Editing a minibinder against a DUF302 domain-containing protein

The target was a DUF302 domain-containing protein from Pseudomonadota, possibly one domain of it: MLETTTRLDPETAVERLKQAIEAQGLKLVSHINGQANAAKIGVEVPTDQILEVFHPSYAVRVWQACKHAGIDIPLRIHVSGEGGVLCIRTRSAREVFKPWASPELDAIGAELDPKLQAILDTLEAA

The starting design was a helical minibinder of 69 residues: GPKRVFSEEEWREVKRAYREFRRKLDNGTLTDEEFEEMMQIMEEMEEAGLLSKELIQALRREYEEMKAQ

Structure prediction before any mutation:
């Protein structure tokens, strides 16, 4: 598990994460705002958001190594918080790919994990 | 020098060997001899452009951590 915390407001934290994803040469595949979704059914909850992150060039390499490992992509960054502190968490790509016991998937994970760490590190200085 | 070409059968053998290597590394039963044998194969694959040096470096760190326990 890779993780960090920040006192940034949720909108600022998410914007920094989006910029950091792009700076690492990755793509924001989707963005799910759980708080906004709960509000649609009249329920107030703390911040809960998912950023799904990958890139087609990595996806092709994952499929070529093991097509069934496609179930484990894109990767997810979770933003949650209460009391003015956000927790930013993601499973490392090596952890995600480990059950496949594939040297090719483990290599992809070793490439991706420094990028995921760098993305999270942009919030640490805040 | 010419890059080694890995046949489909060779790839299946490497994947089977890697599965057992991964299991032993994870449960702390991997020997120095087993580690060095796998590293020779992986360095060959890296020279052929089939694996990244980042994976080899990560596995060496894991092995040193296993030995320190």
């Amino acid at each position: 598990m890779l993780e960090t915390t920040t006192r940034l407001d949720p909108e600022t934290a998410v914007e920094r994460l989006k910029q950091a994803i792009e700076a690492q040469g990755l793509k924001l595949v989707s963005h799910i705002n759980g708080q906004a979704n709960a509000a649609k059914i009249g329920v107030e909850v703390p911040t809960d958001q998912i950023l799904e992150v990958f890139h087609p060039s990595y996806a092709v390499r994952v499929w070529q190594a093991c097509k069934h490992a496609g179930i484990d992509i894109p990767l997810r960054i979770h933003v949650s918080g209460e009391g003015g502190v956000l927790c930013i968490r993601t499973r490392s790509a090596r952890e995600v790919f480990k059950p496949w016991a594939s040297p090719e998937l483990d290599a992809i994970g070793a490439e991706l994990d420094p990028k995921l760490q760098a993305i999270l590190d942009t919030l640490e200085a805040a | 020098g010419p890059k080694r070409v890995f046949s489909e059968e060779e790839w299946r053998e490497v994947k089977r060997a890697y599965r057992e290597f991964r299991r032993k590394l994870d449960n702390g039963t991997l020997t120095d001899e087993e580690f060095e044998e796998m590293m020779q194969i992986m360095e060959e694959m890296e020279e052929a452009g089939l694996l990244s040096k980042e994976l080899i470096q990560a596995l060496r760190r894991e092995y040193e951590e296993m030995k320190a326990q």

The site ran from target R94 to E111. Target R94 and K98 offered positive charge, E104, D106 and E111 negative charge, and A101, S102, P103 and A107 a patch of small side chains suited to close packing. The binder faced this surface with helices 1 and 3 and the loop before helix 3. Every structure and binding effect described here was computed, and none was measured. Each variant was built on the best design so far, called the reference, and compared with it.

The first variant was Y18->L/L51->F. Binder Y18 had packed against target A101, S102, P103 and D106 and hydrogen-bonded to D106, while binder L51, in the loop, had rested on P103. The variant was a poorer predicted binder and could not be placed reliably on the target. Leucine lacks tyrosine's ring and hydroxyl, and phenylalanine might have crowded P103, but the two effects could not be separated.

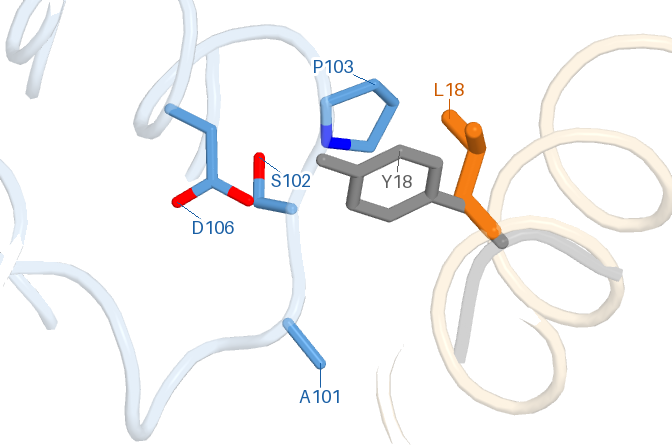
Y18->L overlaid on the reference pose near target A101, S102, P103 and D106, with the old side chain gray, the new one orange and target residues blue. Only one of the repeated predictions is pictured each time, with dashes for its possible hydrogen bonds; the text counts only contacts that most of the models share.

Next came R22->K in helix 1, where the arginine had sat near the like charges of target R94 and K98. The score was essentially unchanged, and the reference stayed. The lysine was no longer close to K98 but remained near R94, so some repulsion probably persisted.

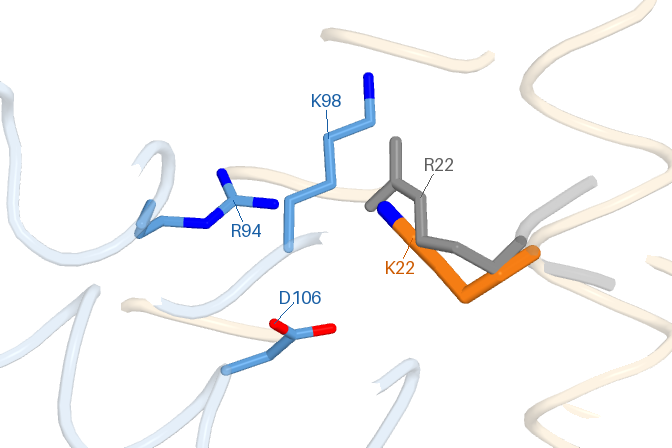
R22->K with target R94, K98 and D106.

R22->Y put an uncharged ring in place of the same arginine beside target R94 and K98. This variant was predicted to bind more weakly, and no dependable pose emerged. Removing a like charge was evidently not enough; perhaps the position needed a flexible, positive side chain, with the acidic target D106 nearby.

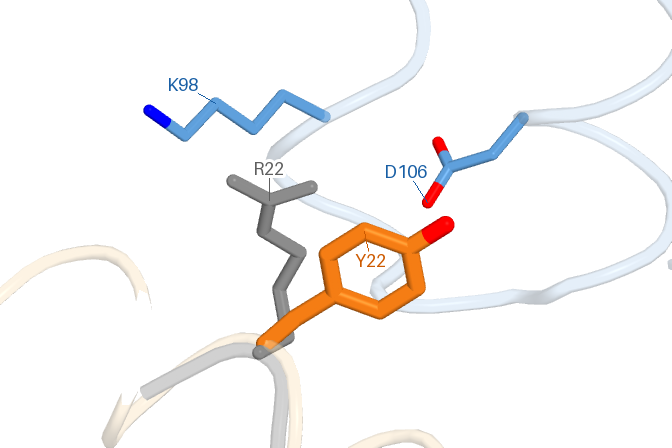
R22->Y overlaid on the reference pose, with target K98 and D106.

K15->M/E62->D altered both contacting helices. Binder K15 had packed on target P103 and formed a salt bridge with E104, and binder E62 had paired with target R94. The variant was inferior by the score, with an uncertain placement. Methionine removed a positive charge and aspartate shortened an acid's reach, and either could have been responsible.

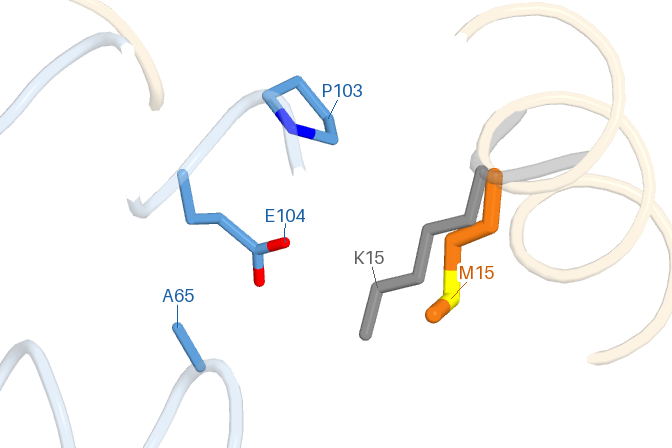
K15->M overlaid on the reference pose, with target P103 and E104.

In R22->Y/E47->A, the arginine near target R94 and K98 was replaced together with a helix 2 glutamate that had no lasting target contact. The result was a poorer predicted binder, again without a trustworthy pose. It resembled R22->Y alone, so the alanine gave no sign of compensating.

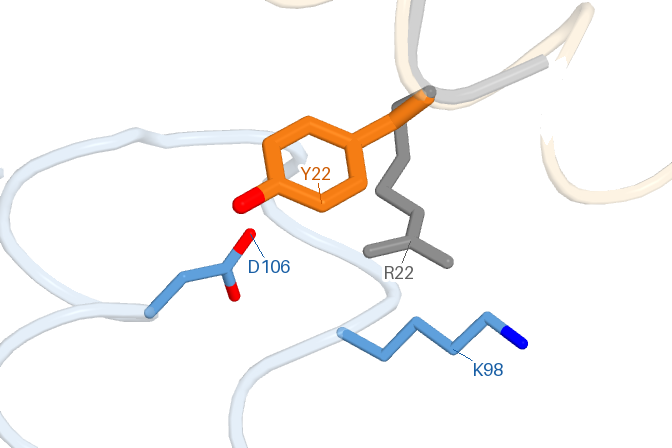
R22->Y from the double variant, overlaid on the reference pose with target K98 and D106.

E62->D/E64->A changed two glutamates in helix 3. Binder E62 had bridged to target R94, while E64 had made no regular contact. The variant was superior by the score and became the reference. D62 kept the salt bridge, and A64 stayed off the target. A shorter acid may hold the ion pair with less loss of freedom, and alanine favors helices, but neither edit was tested alone. The result did cast suspicion on K15->M in the earlier pairing with E62->D.

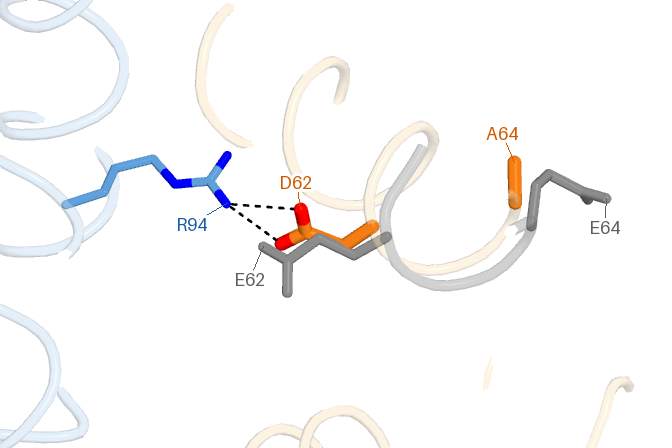
E62->D/E64->A with target R94.

E54->Y replaced a helix 3 glutamate that had packed against target A110. The variant was predicted to bind more weakly. The tyrosine touched both A110 and E111, so the contacts did not explain the decline, and a wider footprint was no guarantee of improvement.

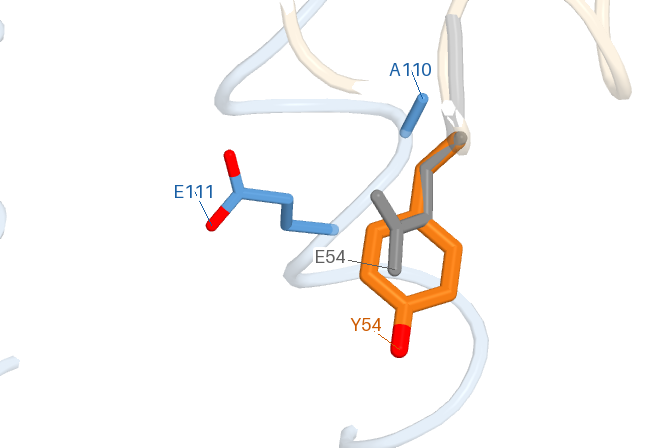
E54->Y with target A110 and E111.

K15->L was a single edit of the helix 1 lysine that lay on target P103 and paired with E104. It gave a much poorer predicted binder whose position on the target was unresolved. Leucine is branched and uncharged. Like methionine, it probably suited this acidic edge less well than a slender chain with a positive tip.

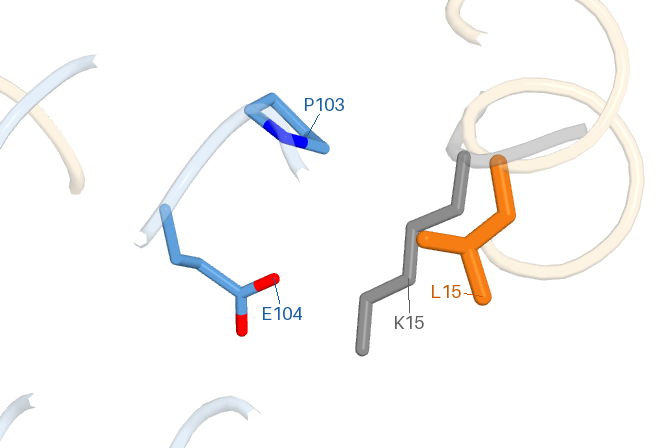
K15->L overlaid on the reference pose, with target P103 and E104.

D62->F exchanged the binder's acidic partner for target R94 for an aromatic residue. By the score, this variant was inferior. F62 made no persistent target contact, and binder A58 also lost its packing on R94. A ring can stack against arginine, but here the ion pair seemed to be what kept R94 against helix 3.

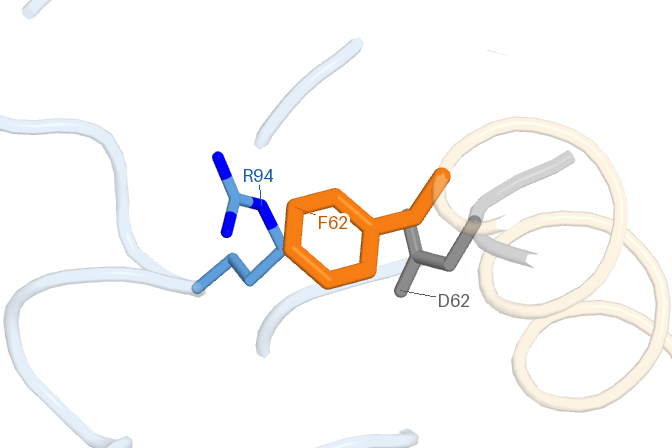
D62->F with target R94.

A58->S added a hydroxyl to the helix 3 alanine that had packed on target R94. Predicted binding was weaker. The serine only grazed R94 and A110, although binder W11 gained a hydrogen bond to target E104. Serine is more polar and less favorable in a helix than alanine, which may have loosened this small contact.

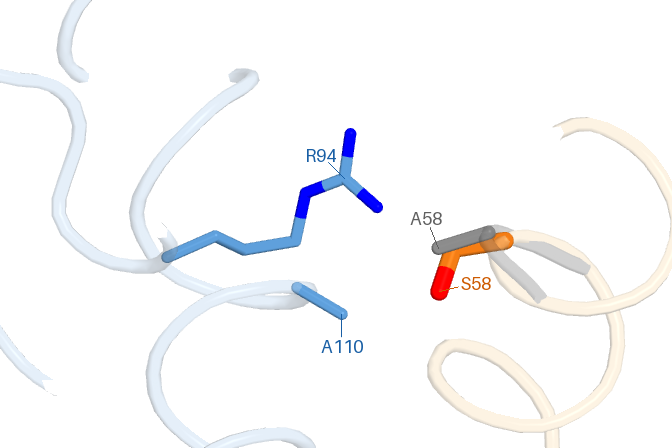
A58->S with target R94 and A110.

W11->K/R19->W changed two positions in helix 1, where W11 had packed on target E104 and R19 on target A101. The variant was far inferior by the score and had no reliable binding mode. A lysine near E104 looked reasonable by charge, but it gave up a broad packing surface, while tryptophan may have been too bulky beside A101. The pairing left the cause open.

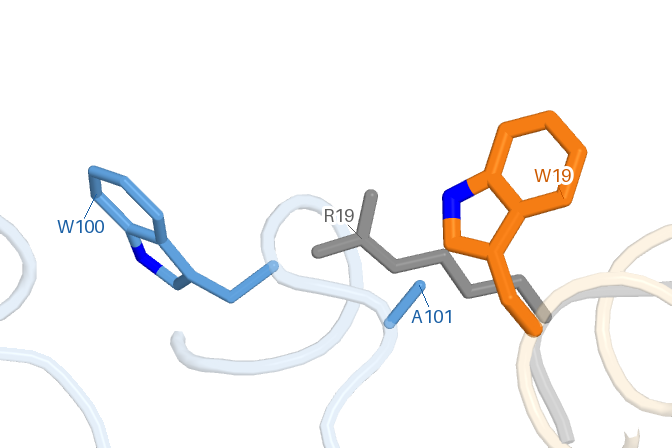
R19->W with target W100 and A101.

M42->L lay in helix 2, where the methionine had made no sustained contact with the target. This variant was predicted to bind more tightly and became the reference. L42 also stayed away from the target, but binder W11 now packed on target P103. The effect was presumably indirect, perhaps through packing within the binder that adjusted helix 1.

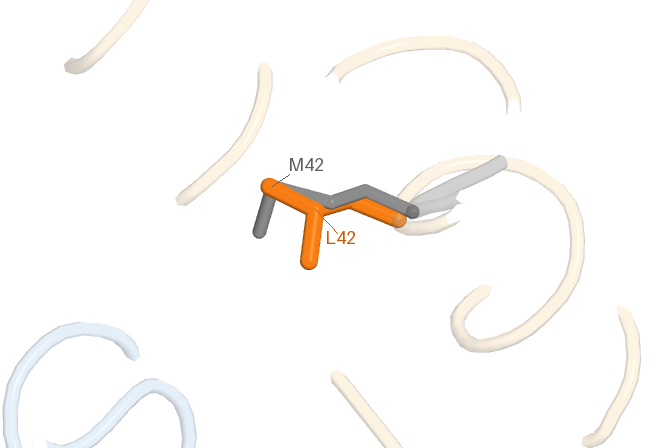
M42->L, with no target residue close enough to be drawn.

K15->I/L55->K replaced the binder lysine at target P103 and E104, along with the helix 3 leucine that had covered target P103, D106 and A107. It was a much poorer predicted binder, with no credible pose. Isoleucine was another nonpolar replacement for K15, and lysine at position 55 brought a charge into a largely nonpolar contact. Either or both could have done the damage.

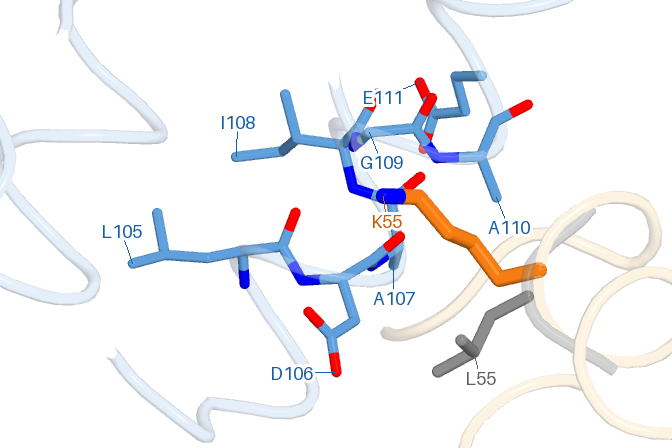
L55->K overlaid on the reference pose, with target residues L105 through E111.

R22->K/M45->A combined an edit of the arginine near target R94 and K98 with one of a helix 2 methionine that had no stable target contact. The variant was predicted to bind far more tightly and took over as the reference. K22 remained near R94 but now formed a salt bridge with target D106, and A45 stayed off the target. Binder K15 lost its bridge to E104, so that particular ion pair was apparently dispensable. R22->K alone had been neutral in the starting design. The smaller residue at position 45, or the edits adopted since, may have let the lysine reach D106, but the gain could not be assigned to one edit.

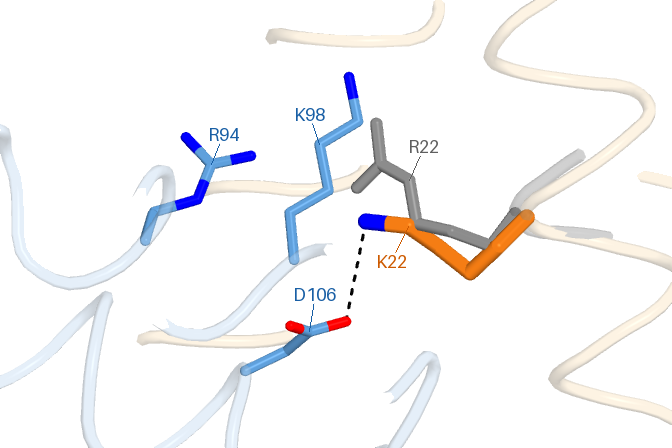
R22->K from the double variant, with target R94, K98 and D106.

Y18->L was then made alone, removing the binder ring that lay across target A101, S102, P103 and D106 and its hydrogen bond to D106. The variant was far inferior by the score, and its pose was uncertain. This isolated Y18 as a likely anchor, though it did not distinguish the ring's contribution from the hydroxyl's.

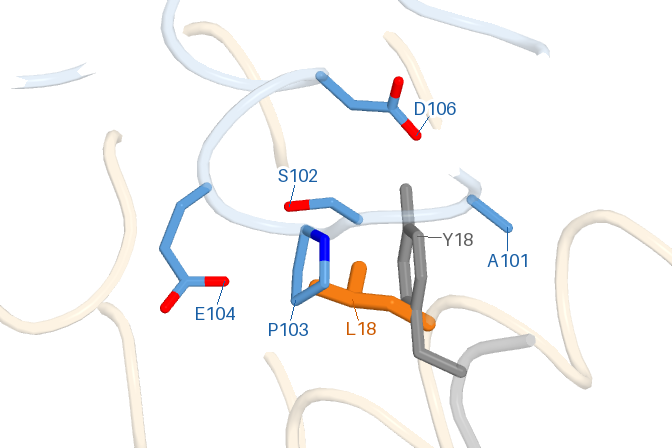
Y18->L overlaid on the reference pose, with target A101, S102, P103, E104 and D106.

L50->Q/D62->N changed a loop leucine that had just brushed target E104 and the aspartate paired with target R94. Predicted binding was much weaker. Neither new residue held a target contact, and binder A58 again lost its packing on R94. Asparagine is about the size of aspartate, so the echo of D62->F suggested a need for negative charge, although L50->Q may have contributed.

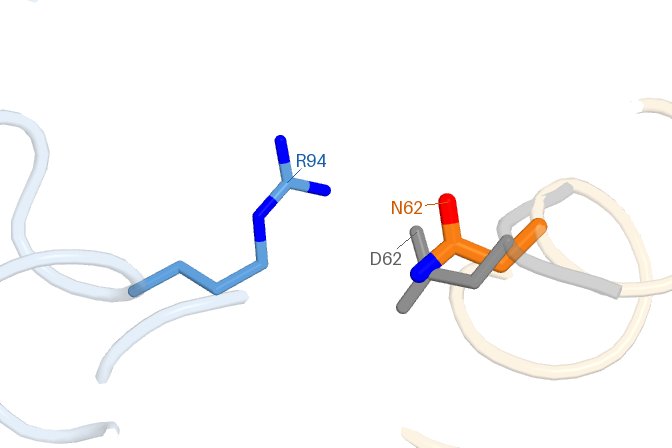
D62->N with target R94.

The best design carried R22->K/M42->L/M45->A/E62->D/E64->A. It was a far better predicted binder than the start, with a confidently modelled interface: GPKRVFSEEEWREVKRAYREFKRKLDNGTLTDEEFEEMMQILEEAEEAGLLSKELIQALRRDYAEMKAQ

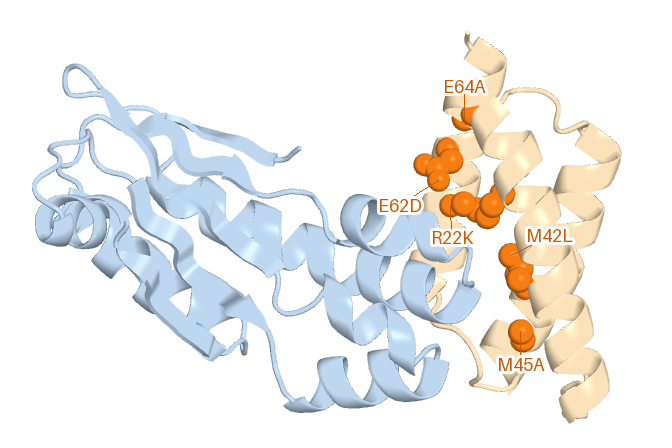
The final complex, with the target pale blue, the binder pale orange and the side chains that differ from the start as orange spheres.

For this target, the predictions favored close packing around P103, surrounded by complementary charges. On the binder, that meant tyrosine at position 18 to cover the target loop and hydrogen-bond to D106. W11, L51 and L55 also packed on P103, though they were only ever edited alongside other residues. Lysine was preferred at position 15, even without its salt bridge, and K22 paired with target D106. The target's basic side was met by acids, binder D26 for K98 and D62 for R94, with a small nonpolar A58 against R94. At the other edge, binder S52 hydrogen-bonded to target E111 and E54 packed on A110.

The predictions disfavored leucine at position 18, nonpolar residues at 15, tyrosine at 22 or 54, serine at 58 and loss of the negative charge at 62. Every improvement included an edit with no direct target contact, at binder position 42, 45 or 64, so the residues supporting the interface also deserved attention, although only M42->L was shown to help on its own.